# Sequence variants of a minibinder against a Flavobacterium CHAT domain-containing protein

The target is a CHAT domain-containing protein from Flavobacterium, possibly a single domain of the full protein.

Target sequence: MSIANLYDKNIFCLEGDWESDLRKKSSVQSALQLLEANLEIATIYKTCSTYEEFCNRLFTLTRDKRIYKKYSIIYLAFHGRKNKIQIGDDHYTLDQIGNQFENVLQDKILHFGSCKTLFIEEKKAMEFLHKTGALAISGYAKNIDFISSTVFDVLYFEMCQNYVEMEAIERNMLKNYKELCEALDFKIYY

Starting sequence of the 64-residue minibinder: MPSSSGRGGPPESPRARRAAVVHGARLVISASRTSEDAARNLLDSLSDDDLRDVLEEVRRLRRQ

Structure prediction before any mutation:
């Protein structure tokens, strides 16, 4: 089906502004560097301060399939709330994002590294998958803390490298990291 | 310090925090074998409290 999903699932990351803390680098960039060191996969990291940038960067990734064929994981590191991510000063629902990216996320795994974004009903998740063509969405249904979510994101992306099927990824996350899955209310829909 | 709807609040339970610290320490040790820069950058991204706990766990694991 998709050669881009077979072994090396490279990561394309967009990260929003967490707060105006001028002292800090991006909080998830260190997790990506760790993954590159541990797994020999490639990552692309871009800051993303506006919805226009969000759309332009995702369309660039998805339109040029030849250049970005191995970038099967889209890592969205933004503030979240129930059913929404914050991009710039505004919040966007999964419905709004799904409408924007209708039929353009084929075979992508979208991971929301944000609080509560996947505090949603299964029907809404399945509508998003159907509308966008995404292989899966994953994220959290509770408020999350930096160390727990950063560690879990890394463990999840490592697991994604080990299996082709999302069912196997889910099963092994629950088997090996049950306490973290429960504490973060990890959600995955496929 | 973030405390709201994003990433940055305290963990909800002591069990979850202990699991995160243990796995975080293992990731740091693994990364340090291939890239000290990657390990250091992760540690530099932690709050003072998280860093203390992770480093204590790294020391414990290295004594085994």
């Amino acid at each position: 089906m998709s050669i881009a999903n077979l072994y090396d699932k490279n990561i394309f990351c967009l990260e929003g502004d967490w707060e105006s803390d001028l002292r800090k680098k991006s909080s998830v960039q260190s997790a990506l560097q760790l993954l590159e060191a541990n797994l020999e996969i490639a990552t692309i990291y871009k800051t993303c301060s506006t919805y226009e940038e969000f759309c332009n960067r995702l369309f660039t990734l998805t339109r040029d399939k030849r250049i970005y064929k191995k970038y099967s994981i889209i890592y969205l590191a933004f503030h979240g709330r129930k059913n929404k991510i914050q991009i710039g000063d505004d919040h966007y629902t999964l419905d709004q994002i799904g409408n924007q990216f209708e039929n353009v996320l084929q075979d992508k795994i979208l991971h929301f590294g944000s609080c509560k974004t996947l505090f949603i009903e299964e029907k809404k998740a399945m509508e998003f998958l159907h509308k966008t063509g995404a292989l899966a969405i994953s994220g959290y249904a509770k408020n999350i803390d930096f160390i727990s979510s950063t560690v879990f994101d890394v463990l999840y992306f490592e697991m994604c490298q080990n299996y082709v099927e999302m069912e196997a990824i889910e099963r092994n996350m629950l088997k090996n990291y049950k306490e973290l899955c429960e504490a973060l209310d990890f959600k995955i829909y496929y | 310090m973030p405390s709201s709807s994003g990433r940055g609040g305290p963990p909800e339970s002591p069990r979850a925090r202990r699991a995160a610290v243990v796995h975080g320490a293992r990731l740091v040790i693994s990364a340090s074998r291939t890239s000290e820069d990657a390990a250091r950058n992760l540690l530099d991204s932690l709050s003072d409290d998280d860093l203390r706990d992770v480093l204590e766990e790294v020391r414990r694991l290295r004594r085994q």

The target's site includes a helical stretch from Ser30 to Asn38, another from Phe146 to Glu158, and a patch around Glu179 and Leu180. Loops carrying His79, Gly113 and Ile144 also contribute. The binder meets this surface with an N-terminal loop and three helices.

All structures and affinity changes here come from computational prediction, and none is measured. Each mutant is compared with the parent sequence, meaning the best design up to that point.

1. What happens when the binder receives A38T and L42Q? Predicted affinity decreases, and the parent sequence stays. In the parent, Ala38 lies at the fringe of the target's Gln33, Leu34 and Ala37, while Leu42 rests against target Ser30. The mutant cannot be placed reliably, so its contacts are unknown. Added bulk at 38 or polarity at 42 may suit this helix poorly, but the effects cannot be separated.

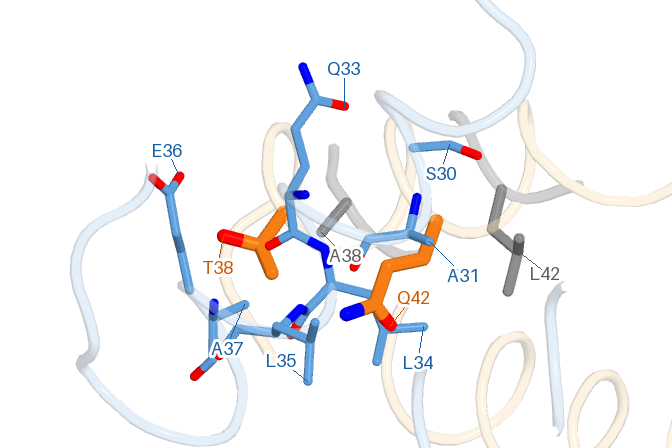
A38T and L42Q overlaid on the parent's pose near target Ser30, Gln33, Leu34 and Ala37, with old side chains gray, new ones orange and target residues blue. Dashes in these pictures mark polar contacts in a single prediction; a bond that most other predictions lack is treated as absent in the text.

2. How does the binder respond to E12P with A19V? Predicted affinity increases greatly, and both replacements enter the parent sequence. Glu12 gives up a salt bridge to target Lys142, and Pro12 only grazes the target's Asp145, Ser148 and Ala183. Val19 meets target Leu180, as alanine did. Elsewhere, binder Arg7 gains a hydrogen bond to target Tyr75 and contact with Ser149, and binder Gly9 pairs its backbone with that of target Ile144. Proline may stiffen the loop and valine may cover the leucine better, though neither is tested alone.

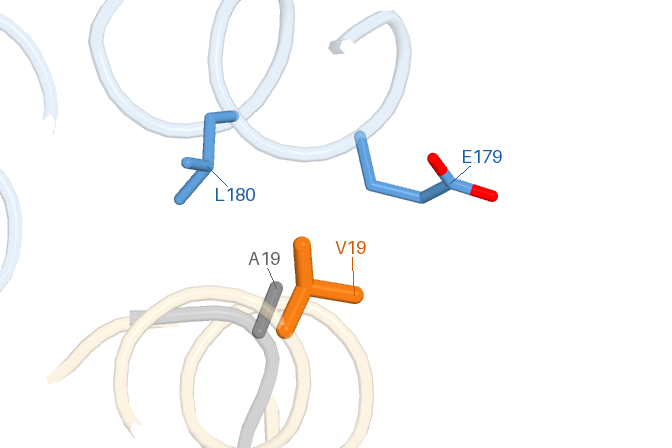
A19V beside the target's Glu179 and Leu180.

3. What does N41H do in the second helix? Predicted affinity is essentially unchanged, so Asn41 remains. Both side chains hydrogen-bond to target Gln33, and histidine also leans against it. Either polar group seems able to supply the bond, with little benefit from the ring's extra surface.

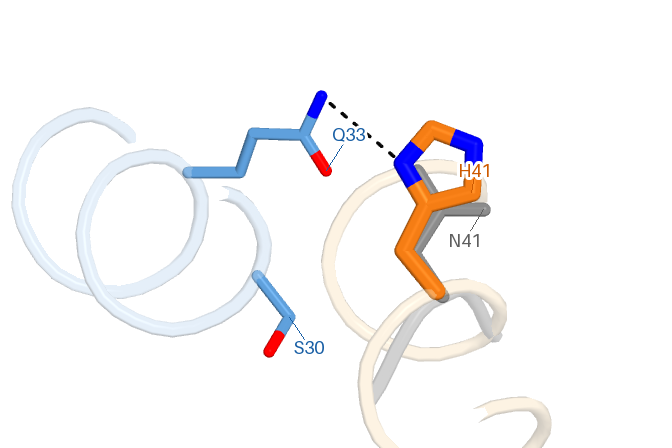
N41H near the target's Ser30 and Gln33.

4. What follows from R7N in the N-terminal loop? A large decrease in predicted affinity follows, and Arg7 is retained. Arginine forms a salt bridge with target Asp153, hydrogen-bonds to the target's Tyr75, Ser149, Thr150 and the backbones of Gly113 and Phe146, and lies against Ile144 and Phe146. Asn7 merely brushes target Cys115, and the binder's Gly9 and Thr34 lose their hydrogen bonds to the target backbone. Asparagine probably lacks both the reach and the charge for this network.

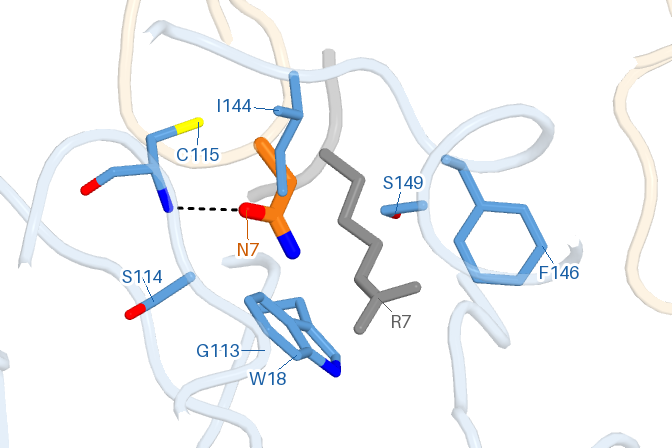
R7N among the target's Trp18, Gly113, Cys115, Ile144, Phe146 and Ser149.

5. How does a mutant with R7V and G9K compare? Its predicted affinity decreases sharply, and it is set aside. No dependable binding arrangement emerges. Valine cannot reproduce the polar bonds of the Arg7 side chain, which fits the result with asparagine. Lysine might also disturb the backbone bond from Gly9 to target Ile144, but its share is unknown.

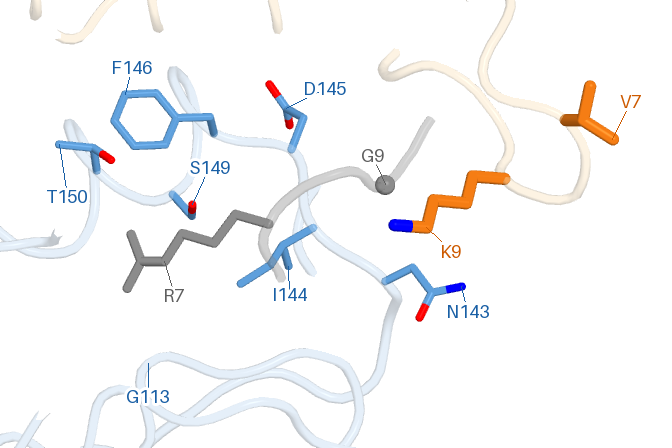
R7V and G9K superimposed on the parent's pose near target Gly113, Ile144, Phe146 and Ser149.

6. What is the effect of S30K in the binder's first helix? Predicted affinity increases, and Lys30 joins the parent sequence. Serine hydrogen-bonds to target Asn38, whereas lysine lies against that residue. The longer chain may offer a surface worth more than a hydrogen bond for which water competes.

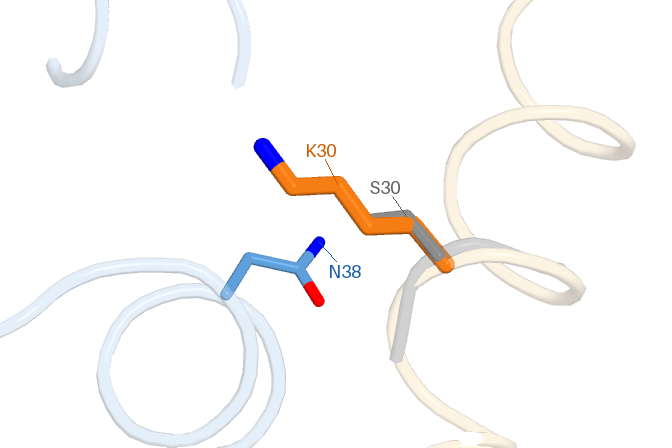
S30K next to the target's Asn38.

7. Where does P2W with K30Q leave the design? Predicted affinity decreases, so neither replacement is kept. Position 2 makes no lasting target contact as proline or tryptophan, and Gln30 sits against target Asn38 just as Lys30 does. The contacts do not explain the decrease, and either replacement could be responsible.

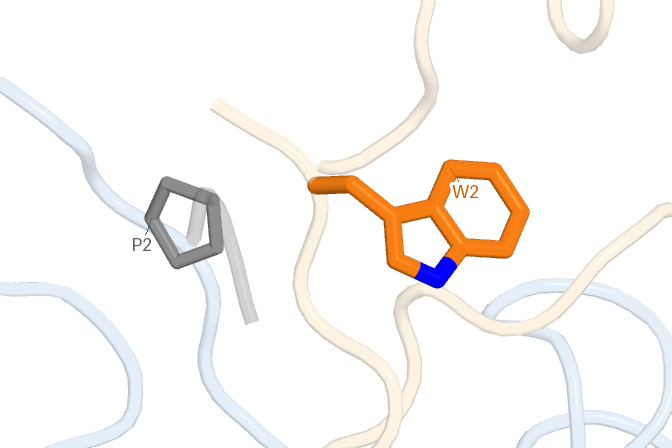
P2W, with the parent overlaid on the mutant's pose and no target residue near enough to draw.

8. What comes of pairing P10N with L42Y? The pair increases predicted affinity and is carried forward. Leu42 contacts the target's Ser30 and Leu34, and Tyr42 extends this to Ala31. Position 10 stays peripheral, skimming target Asn143 and Asp145 as proline and only Asn143 as asparagine. Binder Leu27 and Ser45 gain hydrogen bonds to target Asn38 and Ser30, respectively, while some packing against target Phe146 and Ser149 is lost. The ring plausibly covers the target helix better, although this mutant does not isolate it.

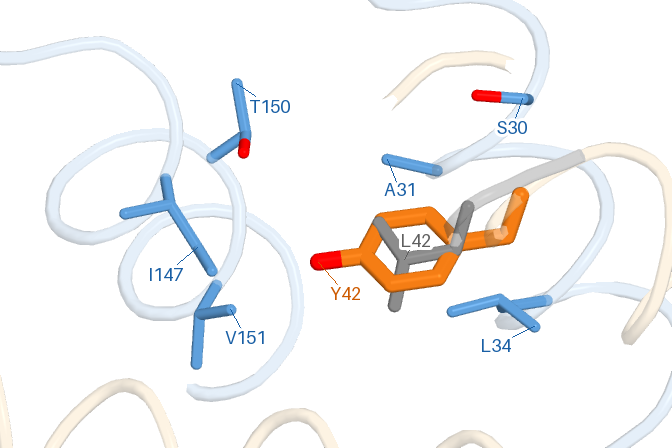
L42Y among the target's Ser30, Ala31, Leu34, Ile147, Thr150 and Val151.

9. What happens when Y42F removes the hydroxyl group? Predicted affinity holds about level, and the parent sequence keeps Tyr42. Phenylalanine retains the contacts with target Ser30 and Leu34 but not Ala31. Binder Arg7 gains a hydrogen bond to target Thr150, and binder Pro12 and Leu46 settle against target Ser148 and Phe146, respectively. The hydroxyl appears dispensable in this background.

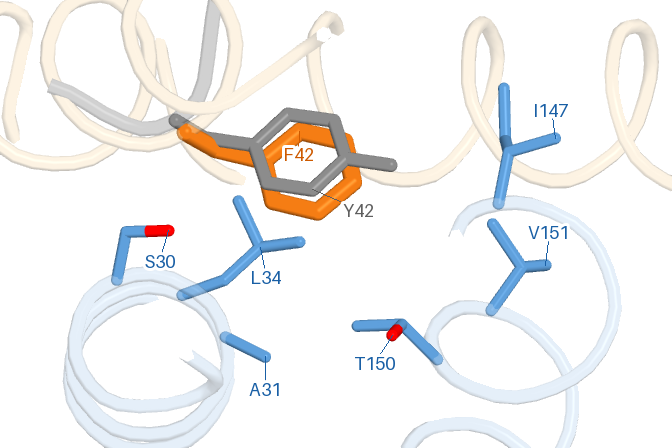
Y42F with the target's Ser30, Ala31, Leu34 and Thr150.

10. How does Y42F fare together with R17Y? There is no appreciable change in predicted affinity, and the parent sequence stands. Arg17 only skirts target Ile147 and Ser148, whereas Tyr17 rests on Ile147. Phe42 keeps target Leu34 but loses Ser30 and Ala31. Since Y42F alone is also neutral, Tyr17 seems to add little here.

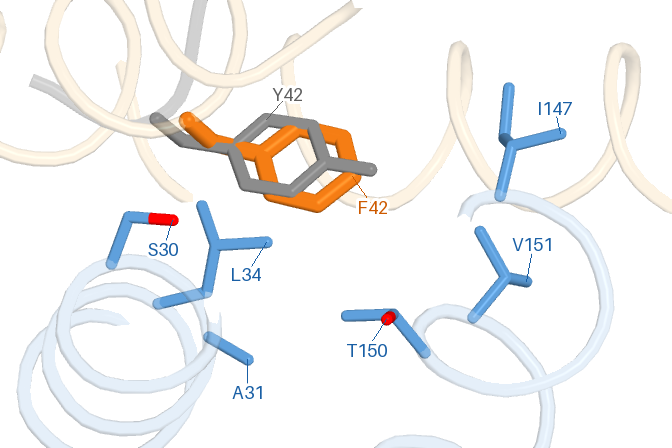
Y42F in the double mutant, near target Ser30, Ala31, Leu34 and Ile147.

11. What if R17Y comes with N10P instead? Predicted affinity increases, making this mutant the parent sequence. The restored Pro10 lightly touches target Asp145 as well as Asn143, and Tyr17, like arginine, only grazes target Ile147 and Ser148. The new packing lies elsewhere: binder Arg7, Pro12 and Leu27 meet target Ser149, Ser148 and Val151, respectively. An indirect effect, perhaps a stiffer loop, is plausible, but neither replacement is tested alone.

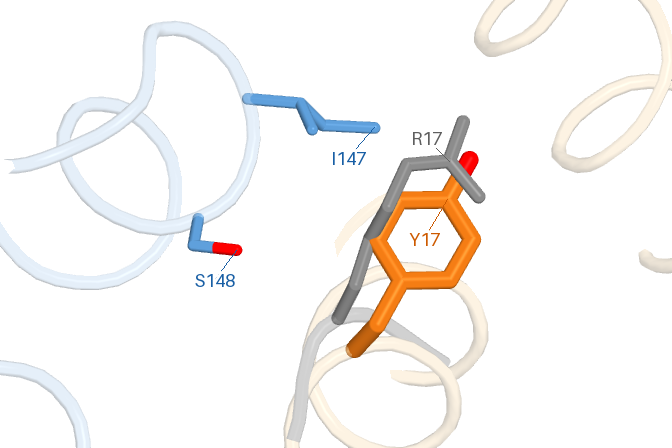
R17Y beside the target's Ile147 and Ser148.

12. What results from A38D with Y42L? Predicted affinity decreases steeply, and both are discarded. In the parent, Ala38 sits against target Gln33, while Tyr42 covers the target's Ser30, Ala31 and Leu34 and hydrogen-bonds to Thr150. The mutant's position on the target is too uncertain to describe. Earlier designs accommodate Leu42, which casts suspicion on a charge at the close-fitting position 38, though losing the ring may also matter.

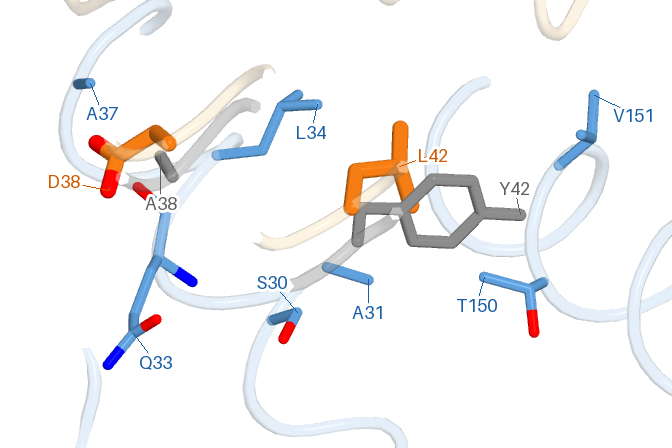
A38D and Y42L near the target's Ser30, Gln33, Leu34, Ala37 and Thr150.

13. How do P12L and K30F affect the binder? Together they decrease predicted affinity, so Pro12 and Lys30 stay. Leu12 keeps proline's contact with target Ser148 and adds Ala183 and Leu184, while Phe30 takes lysine's place against target Asn38. However, binder Arg7 loses packing with target Ile144 and Ser149, and binder Leu27 trades target Val151 for Leu34. The local gains may come at the expense of the fit around Arg7.

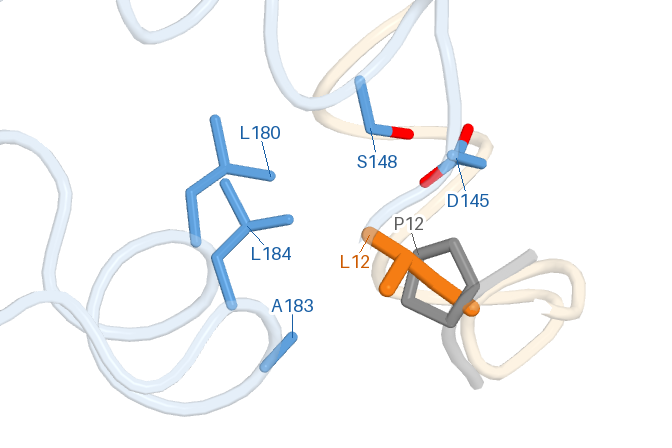
P12L among the target's Asp145, Ser148, Leu180, Ala183 and Leu184.

14. What do P10R and V54W do together? They bring a large decrease in predicted affinity and are not adopted. Pro10 has only glancing contact with target Asn143 and Asp145, as does Val54 with target Ile147. The mutant yields no trustworthy complex, so contacts cannot explain the loss. A looser loop or crowding of the binder's helices by tryptophan are possibilities.

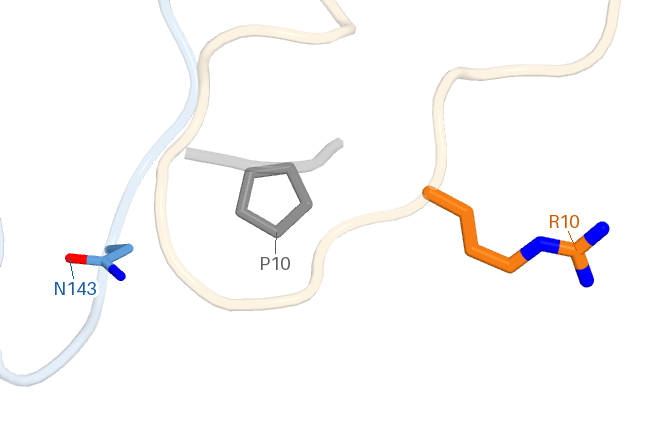
P10R placed on the parent's pose beside target Asn143.

15. What is the outcome of R15N with L46Q? Predicted affinity decreases greatly, leaving the parent sequence in place. The salt bridge from Arg15 to target Glu179 becomes a hydrogen bond from Asn15. Leu46 nestles against target Phe146 and Ile147, whereas Gln46 has no persistent partner. Binder Val28 gains contact with target Leu34, but the binder's Arg7, Leu27 and Asn41 all lose interactions. Lost charge pairing and lost hydrophobic cover could both contribute.

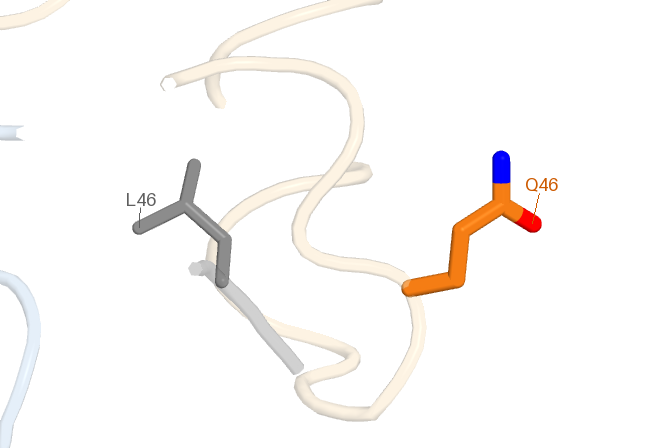
L46Q, with the parent superimposed on the mutant's pose and no target residue close enough to show.

The best design overall is mutant 11, which differs from the start by E12P, R17Y, A19V, S30K and L42Y. Its predicted affinity is far higher than that of the start, and its interface is modelled with confidence.

Final sequence: MPSSSGRGGPPPSPRAYRVAVVHGARLVIKASRTSEDAARNYLDSLSDDDLRDVLEEVRRLRRQ

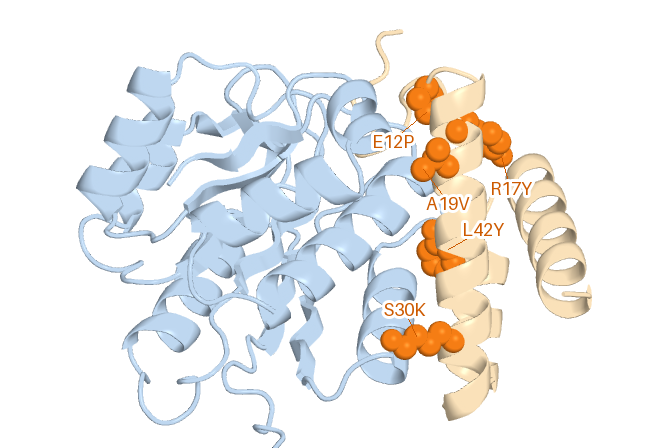
The whole final complex, with the target pale blue, the binder pale orange and side chains that differ from the start as orange spheres.

For this target, the predictions most clearly favor arginine at binder position 7, long enough to reach the target's Asp153, Tyr75 and Gly113. From replacements made in pairs, they also support prolines at 10 and 12, valine at 19 against target Leu180, and an aromatic ring at 42 over target Leu34, where tyrosine and phenylalanine perform alike. Lysine is preferred to serine at 30, and either asparagine or histidine serves at 41. Binder His23 and Leu27 cover the surface around target Leu155 but are never varied.

The predictions disfavor a short, uncharged residue at 7. Less certainly, because the replacements are paired, they favor keeping the binder's Gly9, positive Arg15, small Ala38 and hydrophobic Leu46, and avoiding glutamine at 42 or a bulky ring at 54. Extra local contact does not by itself increase predicted affinity, so each replacement is best judged by its effect across the whole interface.